# Design review: an antibody Fv against a DUF952 protein

The target is a DUF952 domain-containing protein from an Alphaproteobacteria bacterium.

Target sequence: MRQFIAMNTFYHLAFFATWRAASRGKQYPGSPNNQRDGFVQLSPKTQVRASSSRHRVECDNILSAFIDAKRLEPNLRLEVSSSGKLFPHFYGKLPLDNALTVIPLLLDKEGQHEFPPDIPAPNNS

Starting Fv: VH: QVQLKQSGPGLVQPSQSLSITCTVSGFSLTKYEMHWVRQSPGKGLEWLGVIFPDGYADYNTPFTSRLSINKDNSKSQVFFKMNSLQSNDTAIYYCARVKFSSGTLEVYWGQGTLVTVSA VL: DILLTQSPVILSVSPGERVSFSCRASQSVDVWLHWYQQRTNGSPRLLIKYTTRSDDGIPSRFSGSGSGTDFTLSINSVESEDIADYYCQQSRFVPFTFGAGTKLELK

Structure prediction before any mutation:
Amino acid sequence: MRQFIAMNTFYHLAFFATWRAASRGKQYPGSPNNQRDGFVQLSPKTQVRASSSRHRVECDNILSAFIDAKRLEPNLRLEVSSSGKLFPHFYGKLPLDNALTVIPLLLDKEGQHEFPPDIPAPNNS
Amino acid sequence: QVQLKQSGPGLVQPSQSLSITCTVSGFSLTKYEMHWVRQSPGKGLEWLGVIFPDGYADYNTPFTSRLSINKDNSKSQVFFKMNSLQSNDTAIYYCARVKFSSGTLEVYWGQGTLVTVSA
Amino acid sequence: DILLTQSPVILSVSPGERVSFSCRASQSVDVWLHWYQQRTNGSPRLLIKYTTRSDDGIPSRFSGSGSGTDFTLSINSVESEDIADYYCQQSRFVPFTFGAGTKLELK
Repeated sequence: MRQFIAMNTFYHLAFFATWRAASRGKQYPGSPNNQRDGFVQLSPKTQVRASSSRHRVECDNILSAFIDAKRLEPNLRLEVSSSGKLFPHFYGKLPLDNALTVIPLLLDKEGQHEFPPDIPAPNNS
Repeated sequence: QVQLKQSGPGLVQPSQSLSITCTVSGFSLTKYEMHWVRQSPGKGLEWLGVIFPDGYADYNTPFTSRLSINKDNSKSQVFFKMNSLQSNDTAIYYCARVKFSSGTLEVYWGQGTLVTVSA
Repeated sequence: DILLTQSPVILSVSPGERVSFSCRASQSVDVWLHWYQQRTNGSPRLLIKYTTRSDDGIPSRFSGSGSGTDFTLSINSVESEDIADYYCQQSRFVPFTFGAGTKLELK
């Protein structure tokens, strides 16, 4: 089996408006960029904090969705992203039932996003 | 300062239509969601629907066939229209400005409009 | 739709007592659970957002806790101005839903 089947959870950083608009149809189409590219970019747990820091600094309208990885096949492909690293890409609209947990990303005093302590930082920190 | 002022009729005959206007000031309707909630003795607080900044509206399922929410951004007005009222539609109807932002929730309520559907 | 069950229906307490309001969701709403106060003849007033965060201007005697399906609003020393109905509301899933409320009254 492929590497990402051994992972229980993938992560997605979404804008509130896009995620909430998708709730009626029960399927999330991705960000505007994802919709243009034809896939939803996910992150493994080791990369989701870096993705927040790289692309979402001081954004006050995002959330992190925690996605059940076992339900994503066969539409899931591991592909090189703009960062040069391999990321899971989900081809299609993401069923909202696959979101195990959905957490708003709060800004601290310095404008950085806070992840809850029990969110898998990959090291269980 | 943010204000939401509601208008509309207080007494409605059965099977007639209800129209409520929510006039806002202190913010732009192009930046905020406007929600509608009613409160009745029988069902308590019920979420009815929302109109998004871009003008799309979404409705709670029981109301989809008889409720429409529209707005005029230039007049700072949101329009609530519901058809085919019955006695169990007697309630206080509220408009509300809502903002979600990184775990921030801001809610400003209108004063409410009491709507009585005569028996 | 997500059912929010509030208990008890009525809380009768003396001034200065600690009181807790319970809200149980029919399925997990994560932290997307909010609490409102409504005084007689008033509009609802947001108290606690995202389970634990006080809205601006809310007295420090109000606090919230819980996650998932079990949530609690607490007042650590009840004052006469706290006489009101209290509602929980979830925003994890559309349609948004409210609990039926808990009435707080003084003995």

The site combines a helical face carrying F16, S23 and the basic pair R20 and R24 with a largely hydrophobic strand from L100 to P104. Loop residues D60, L106 and E114 also take part.

Binder residues are prefixed H: (heavy) or L: (light), and target residues have no prefix. Numbering is sequential along each chain. All structures and outcomes here are computed, not measured.

## Design 1

The mutations are Y to V at position H:59, F to V at position H:100 and G to A at position H:103. H:F100 rests against F16 and R20, H:G103 grazes P104 and L106, and H:Y59 has no lasting contact.

Introducing them is predicted to leave binding intact, and the starting Fv remains the parent sequence. H:V100 keeps only F16, H:A103 brushes D60, and H:V59 stays unengaged. The ring's contact with R20 appears dispensable here.

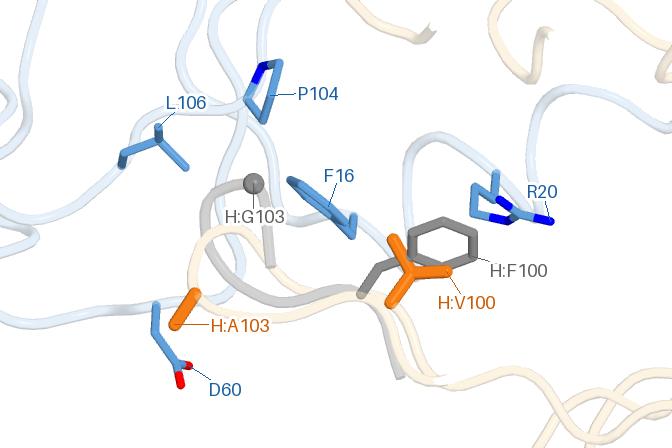
F to V at H:100 and G to A at H:103, with old side chains gray, new ones orange, and target F16, R20, D60, P104 and L106 blue. Only one of the repeated predictions is pictured each time, with dashes for its possible hydrogen bonds; some don't hold up in repeat predictions, and the text doesn't count them.

## Design 2

F to E at position L:96 replaces a CDR-L3 ring that lies against R20.

This variant is predicted to be better able to bind the target, and becomes the parent sequence. L:E96 forms a salt bridge with R20, which in this setting probably offers more than the ring's packing.

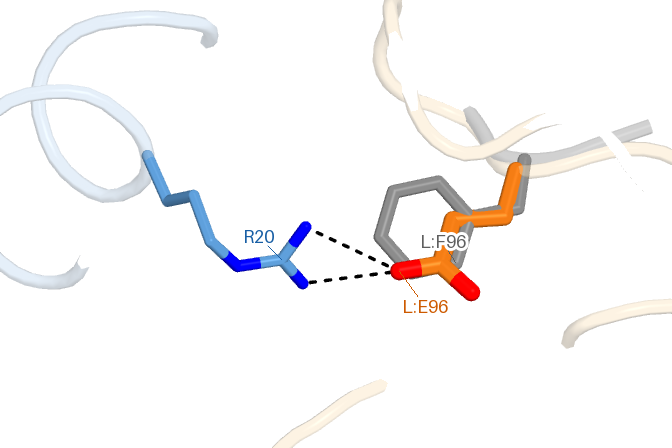
F to E at L:96, beside target R20.

## Design 3

This design combines F to I at position H:100, S to P at position H:101 and D to E at position L:30. H:F100 contacts F16 and R20, and H:S101 contacts D60. L:D30 sits against T101 and hydrogen-bonds to the V102 backbone.

Predicted affinity falls sharply, and the mutations are dropped. The model cannot place the Fv reliably. Proline may distort CDR-H3, or the longer acid may fit the strand poorly, but neither effect is isolated.

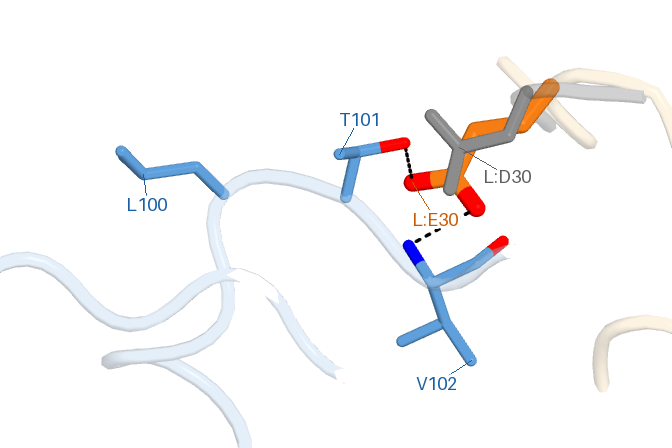
D to E at L:30, with target L100, T101 and V102.

## Design 4

R to K at position L:92 alters a CDR-L3 residue that touches V102 and hydrogen-bonds to the A99 backbone.

With lysine installed, the Fv is expected to be an inferior binder, so arginine stays. L:K92 keeps V102 but loses the hydrogen bond, while L:V94 leaves S23 and L:W32 gains I103. Positive charge alone seems insufficient, and arginine's broader head may help seat the loop.

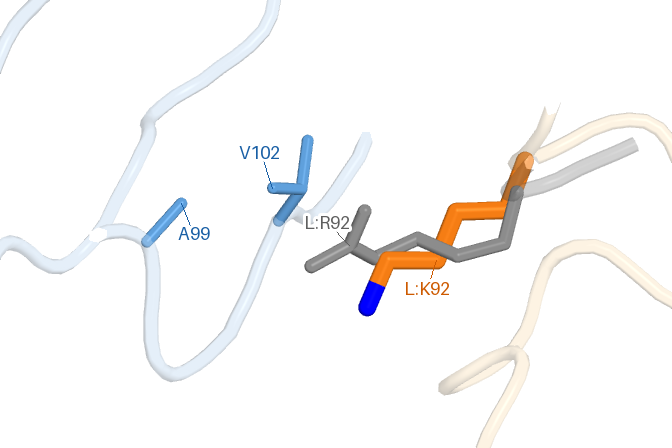
R to K at L:92, with target A99 and V102.

## Design 5

R to S at position L:92 puts a small, neutral side chain where arginine meets A99 and V102.

Modelled recognition is far poorer than in the parent sequence, which is retained. No dependable complex emerges. Serine probably lacks the reach to V102 that even lysine preserves.

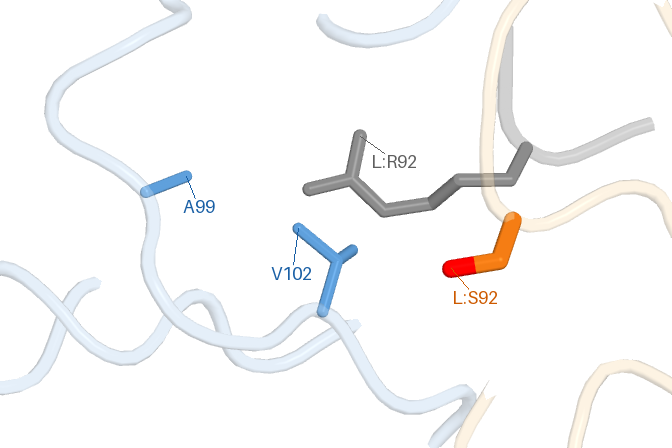
R to S at L:92, with target A99 and V102.

## Design 6

The mutations are G to A at position H:103, D to E at position L:30 and S to Q at position L:91. H:G103 skims D60, L106 and L107, L:D30 engages T101 and the V102 backbone, and L:S91 grazes R20.

Introducing them is predicted to lower binding greatly, and none is kept. The binding geometry is uncertain. L:E30 is a suspect because design 3 shares it, although glutamine could also crowd R20.

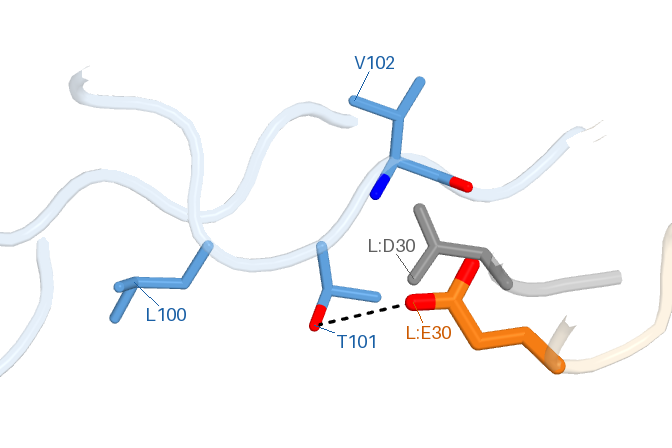
D to E at L:30, beside target L100, T101 and V102.

## Design 7

R to Y at position L:53 accompanies P to R at position L:95. In CDR-L2, L:R53 lies against L106 and forms a salt bridge with E114. L:P95 has no persistent target contact.

The variant is predicted to bind better and becomes the parent sequence. L:Y53 keeps L106 without the salt bridge, and L:R95 remains unengaged. Elsewhere, H:F52 gains packing with R24 and H:D54 a salt bridge to it, while L:R92 loses its A99 bond. The benefit may come from this shift toward R24, but cannot be assigned to either mutation.

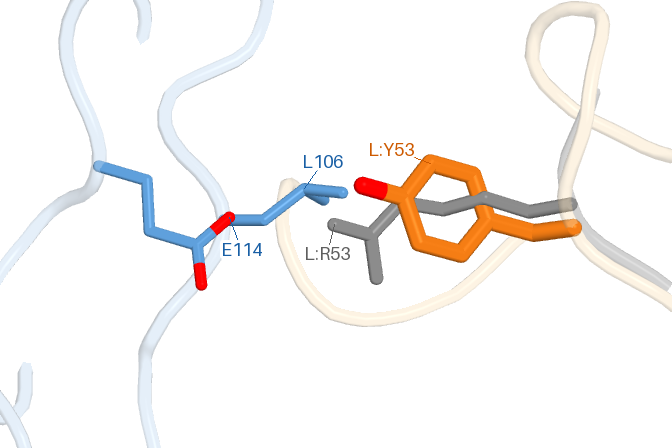
R to Y at L:53, with target L106 and E114.

## Design 8

E to F at position L:96 restores the starting residue. In the current parent sequence, the glutamate only grazes R20.

Computed affinity increases, and the reversion is carried forward. The ring lies against R20, and the backbones of L:F93 and L:V94 gain hydrogen bonds to that arginine. The preference here seems to depend on context: glutamate helps while it makes a salt bridge, and phenylalanine fits better once that pairing has lapsed.

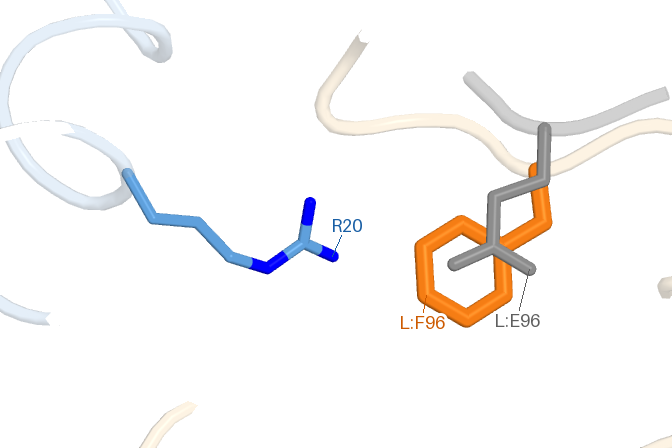
E to F at L:96, beside target R20.

## Design 9

This design pairs S to T at position H:102 with S to G at position L:91. H:S102 hydrogen-bonds to the D60 and L105 backbones and rests against L105, while L:S91 brushes R20.

With both installed, the Fv is expected to be an equivalent binder, and the parent sequence stands. H:T102 only skims D60 and N61, and L:G91 still brushes R20. The serine's hydrogen bonds may add little net benefit, perhaps because water can replace them.

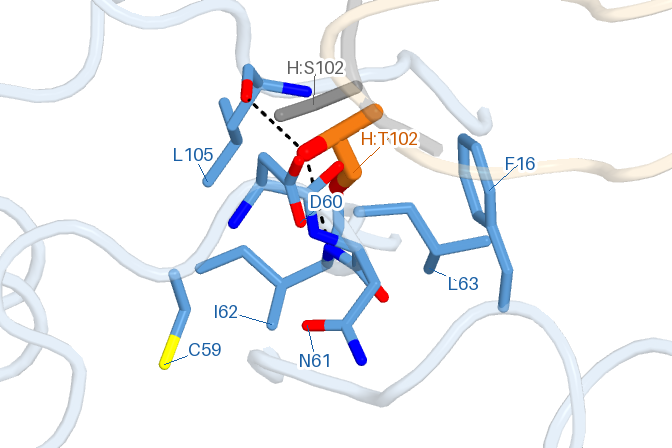
S to T at H:102, with target residues including D60, N61 and L105.

## Design 10

K to Y at position H:99 joins Y to R at position L:53. H:K99 has no stable target contact, and L:Y53 leans on L106.

Predicted recognition matches that of the parent sequence, so neither is adopted. H:Y99 stays unengaged, L:R53 keeps L106 and recovers the E114 salt bridge, and H:S102 gains L106. Packing against L106, which both arginine and tyrosine provide, may matter more than charge.

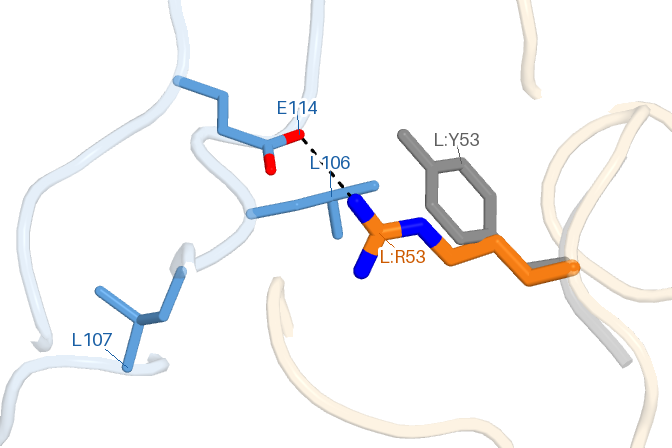
Y to R at L:53, with target L106, L107 and E114.

## Design 11

The mutations are A to S at position H:57, S to W at position H:101 and L to I at position L:33. Of the old residues, only H:S101 consistently touches the target, at N61.

Introducing them is predicted to raise binding, and all three enter the parent sequence. H:W101 merely grazes A17 and N61, and the other two make no lasting contact. These contacts do not explain the gain.

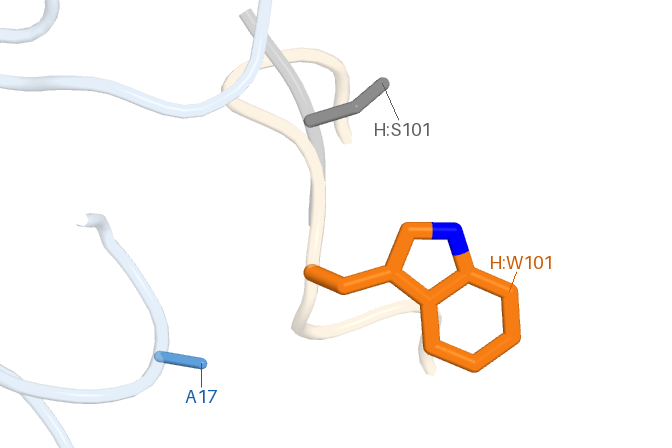
S to W at H:101 near target A17, with the old binder laid onto the new pose.

## Design 12

E to Q at position H:33 neutralizes a CDR-H1 residue that lies against R20 and forms a salt bridge with it.

The variant is predicted to be far less able to bind and is set aside. Its placement on the target is unresolved. Since glutamine is nearly the same size as glutamate, the lost charge is the likely cause.

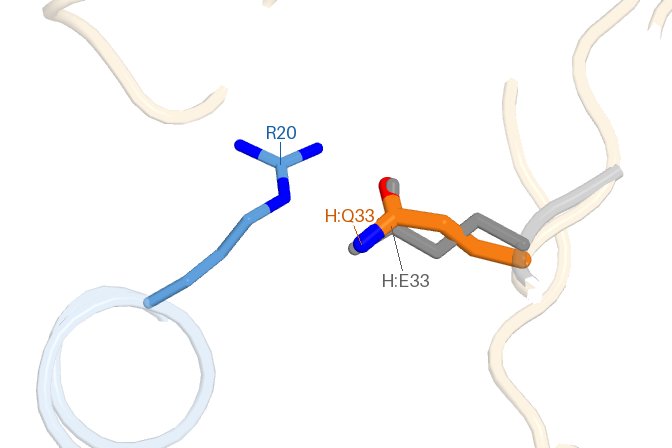
E to Q at H:33 near target R20, with the variant laid onto the earlier design's pose.

## Design 13

This design combines F to I at position H:100, Y to V at position L:53 and V to Y at position L:94. H:F100 grazes F16, while L:Y53 contacts L106 and hydrogen-bonds to E114. L:V94 nestles against S23 and R24, with its backbone hydrogen-bonded to R20.

Computed affinity drops steeply, and the parent sequence is kept. No trustworthy arrangement is found. Tyrosine may crowd the helix, or valine may fall short of L106, but the three mutations cannot be separated.

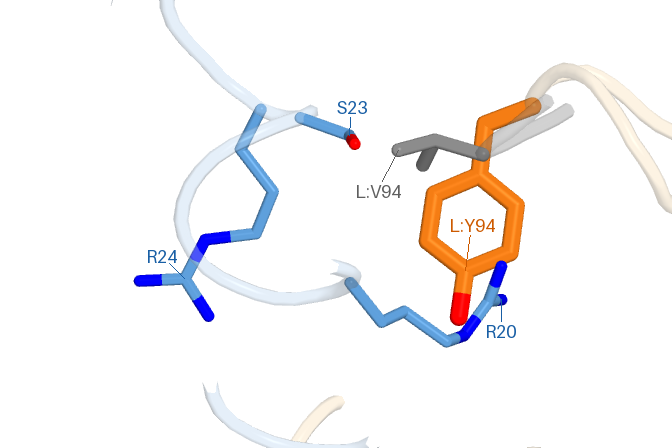
V to Y at L:94 near target R20, S23 and R24, with the variant laid onto the earlier design's pose.

## Design 14

V to Q at position L:94 changes only the valine that meets R20, S23 and R24.

With glutamine installed, the Fv is expected to be a weaker binder, so valine stays. L:Q94 retains S23 but loses both the R24 packing and the backbone bond to R20. A compact, nonpolar side chain probably lets the loop sit closer to the helix.

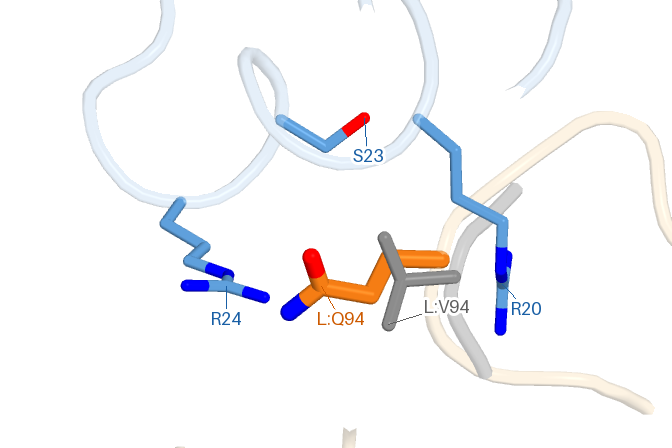
V to Q at L:94, with target R20, S23 and R24.

## Design 15

W to I at position H:101 is paired with V to Y at position L:94. H:W101 skims A17 and N61, and L:V94 engages R20, S23 and R24.

Modelled recognition is much poorer, and both mutations are discarded. The complex is too uncertain to assign contacts. As in design 13, tyrosine may be too bulky, though losing the tryptophan could contribute.

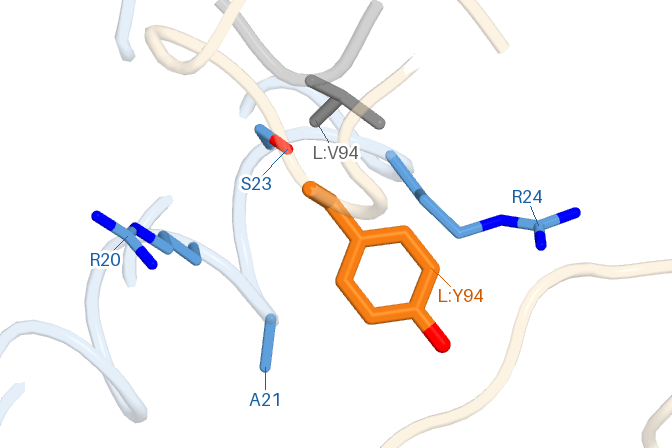
V to Y at L:94, with target R20, A21, S23 and R24.

## Design 16

The mutations are W to M at position L:32 and V to E at position L:94. L:W32 sits among F16, L63, V102, I103 and P104 and hydrogen-bonds to the V102 backbone. L:V94 meets R20, S23 and R24.

Introducing the pair is predicted to lower binding severely, and the parent sequence is unchanged. No clear binding mode remains. Methionine lacks the indole's broad surface and hydrogen-bond donor, and glutamate may fit poorly despite the nearby arginines. Either could account for the loss.

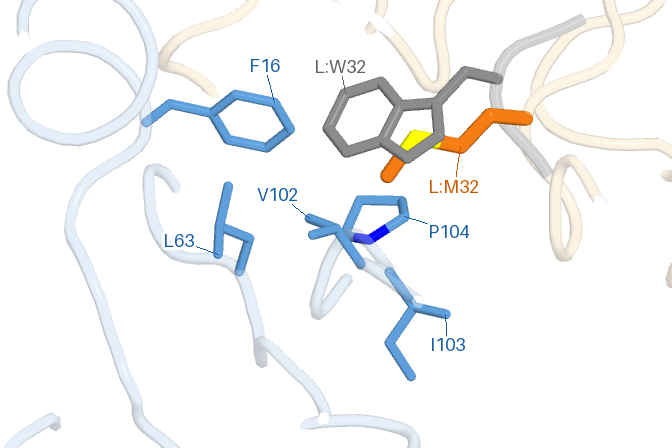
W to M at L:32, with target F16, L63, V102, I103 and P104.

## The resulting Fv

Design 11 is the best overall, with a confidently modelled interface and far better predicted binding than the start. Its new residues are H:S57, H:W101, L:I33, L:Y53 and L:R95.

Final Fv: VH: QVQLKQSGPGLVQPSQSLSITCTVSGFSLTKYEMHWVRQSPGKGLEWLGVIFPDGYSDYNTPFTSRLSINKDNSKSQVFFKMNSLQSNDTAIYYCARVKFWSGTLEVYWGQGTLVTVSA VL: DILLTQSPVILSVSPGERVSFSCRASQSVDVWIHWYQQRTNGSPRLLIKYTTYSDDGIPSRFSGSGSGTDFTLSINSVESEDIADYYCQQSRFVRFTFGAGTKLELK

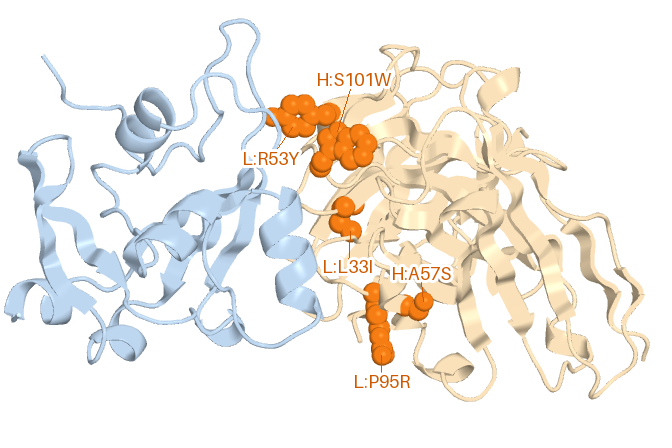
The whole final complex, with the target pale blue, the binder pale orange and side chains that differ from the start as orange spheres.

## What the target wants

On the helix, the predictions favor acids and aromatic rings around the two arginines: H:E33 and L:F96 at R20, H:D54 and H:Y56 at R24, and H:F52 against both. The case for a negative charge is clearest at H:33. At L:94 they favor compact valine, while the choice at L:96 depends on the surrounding sequence.

Along the strand, they favor tryptophan at L:32, aspartate at L:30 and arginine at L:92, although only the last is tested alone. L:V31 and L:Y50 cover P104, and either tyrosine or arginine at L:53 serves against L106. CDR-H3 appears to tolerate some modest substitutions.

The predictions argue against neutralizing H:33, shortening L:92 or placing long polar residues at L:94. With less certainty, they also disfavor tyrosine at L:94, glutamate at L:30, methionine at L:32 and isoleucine at H:100.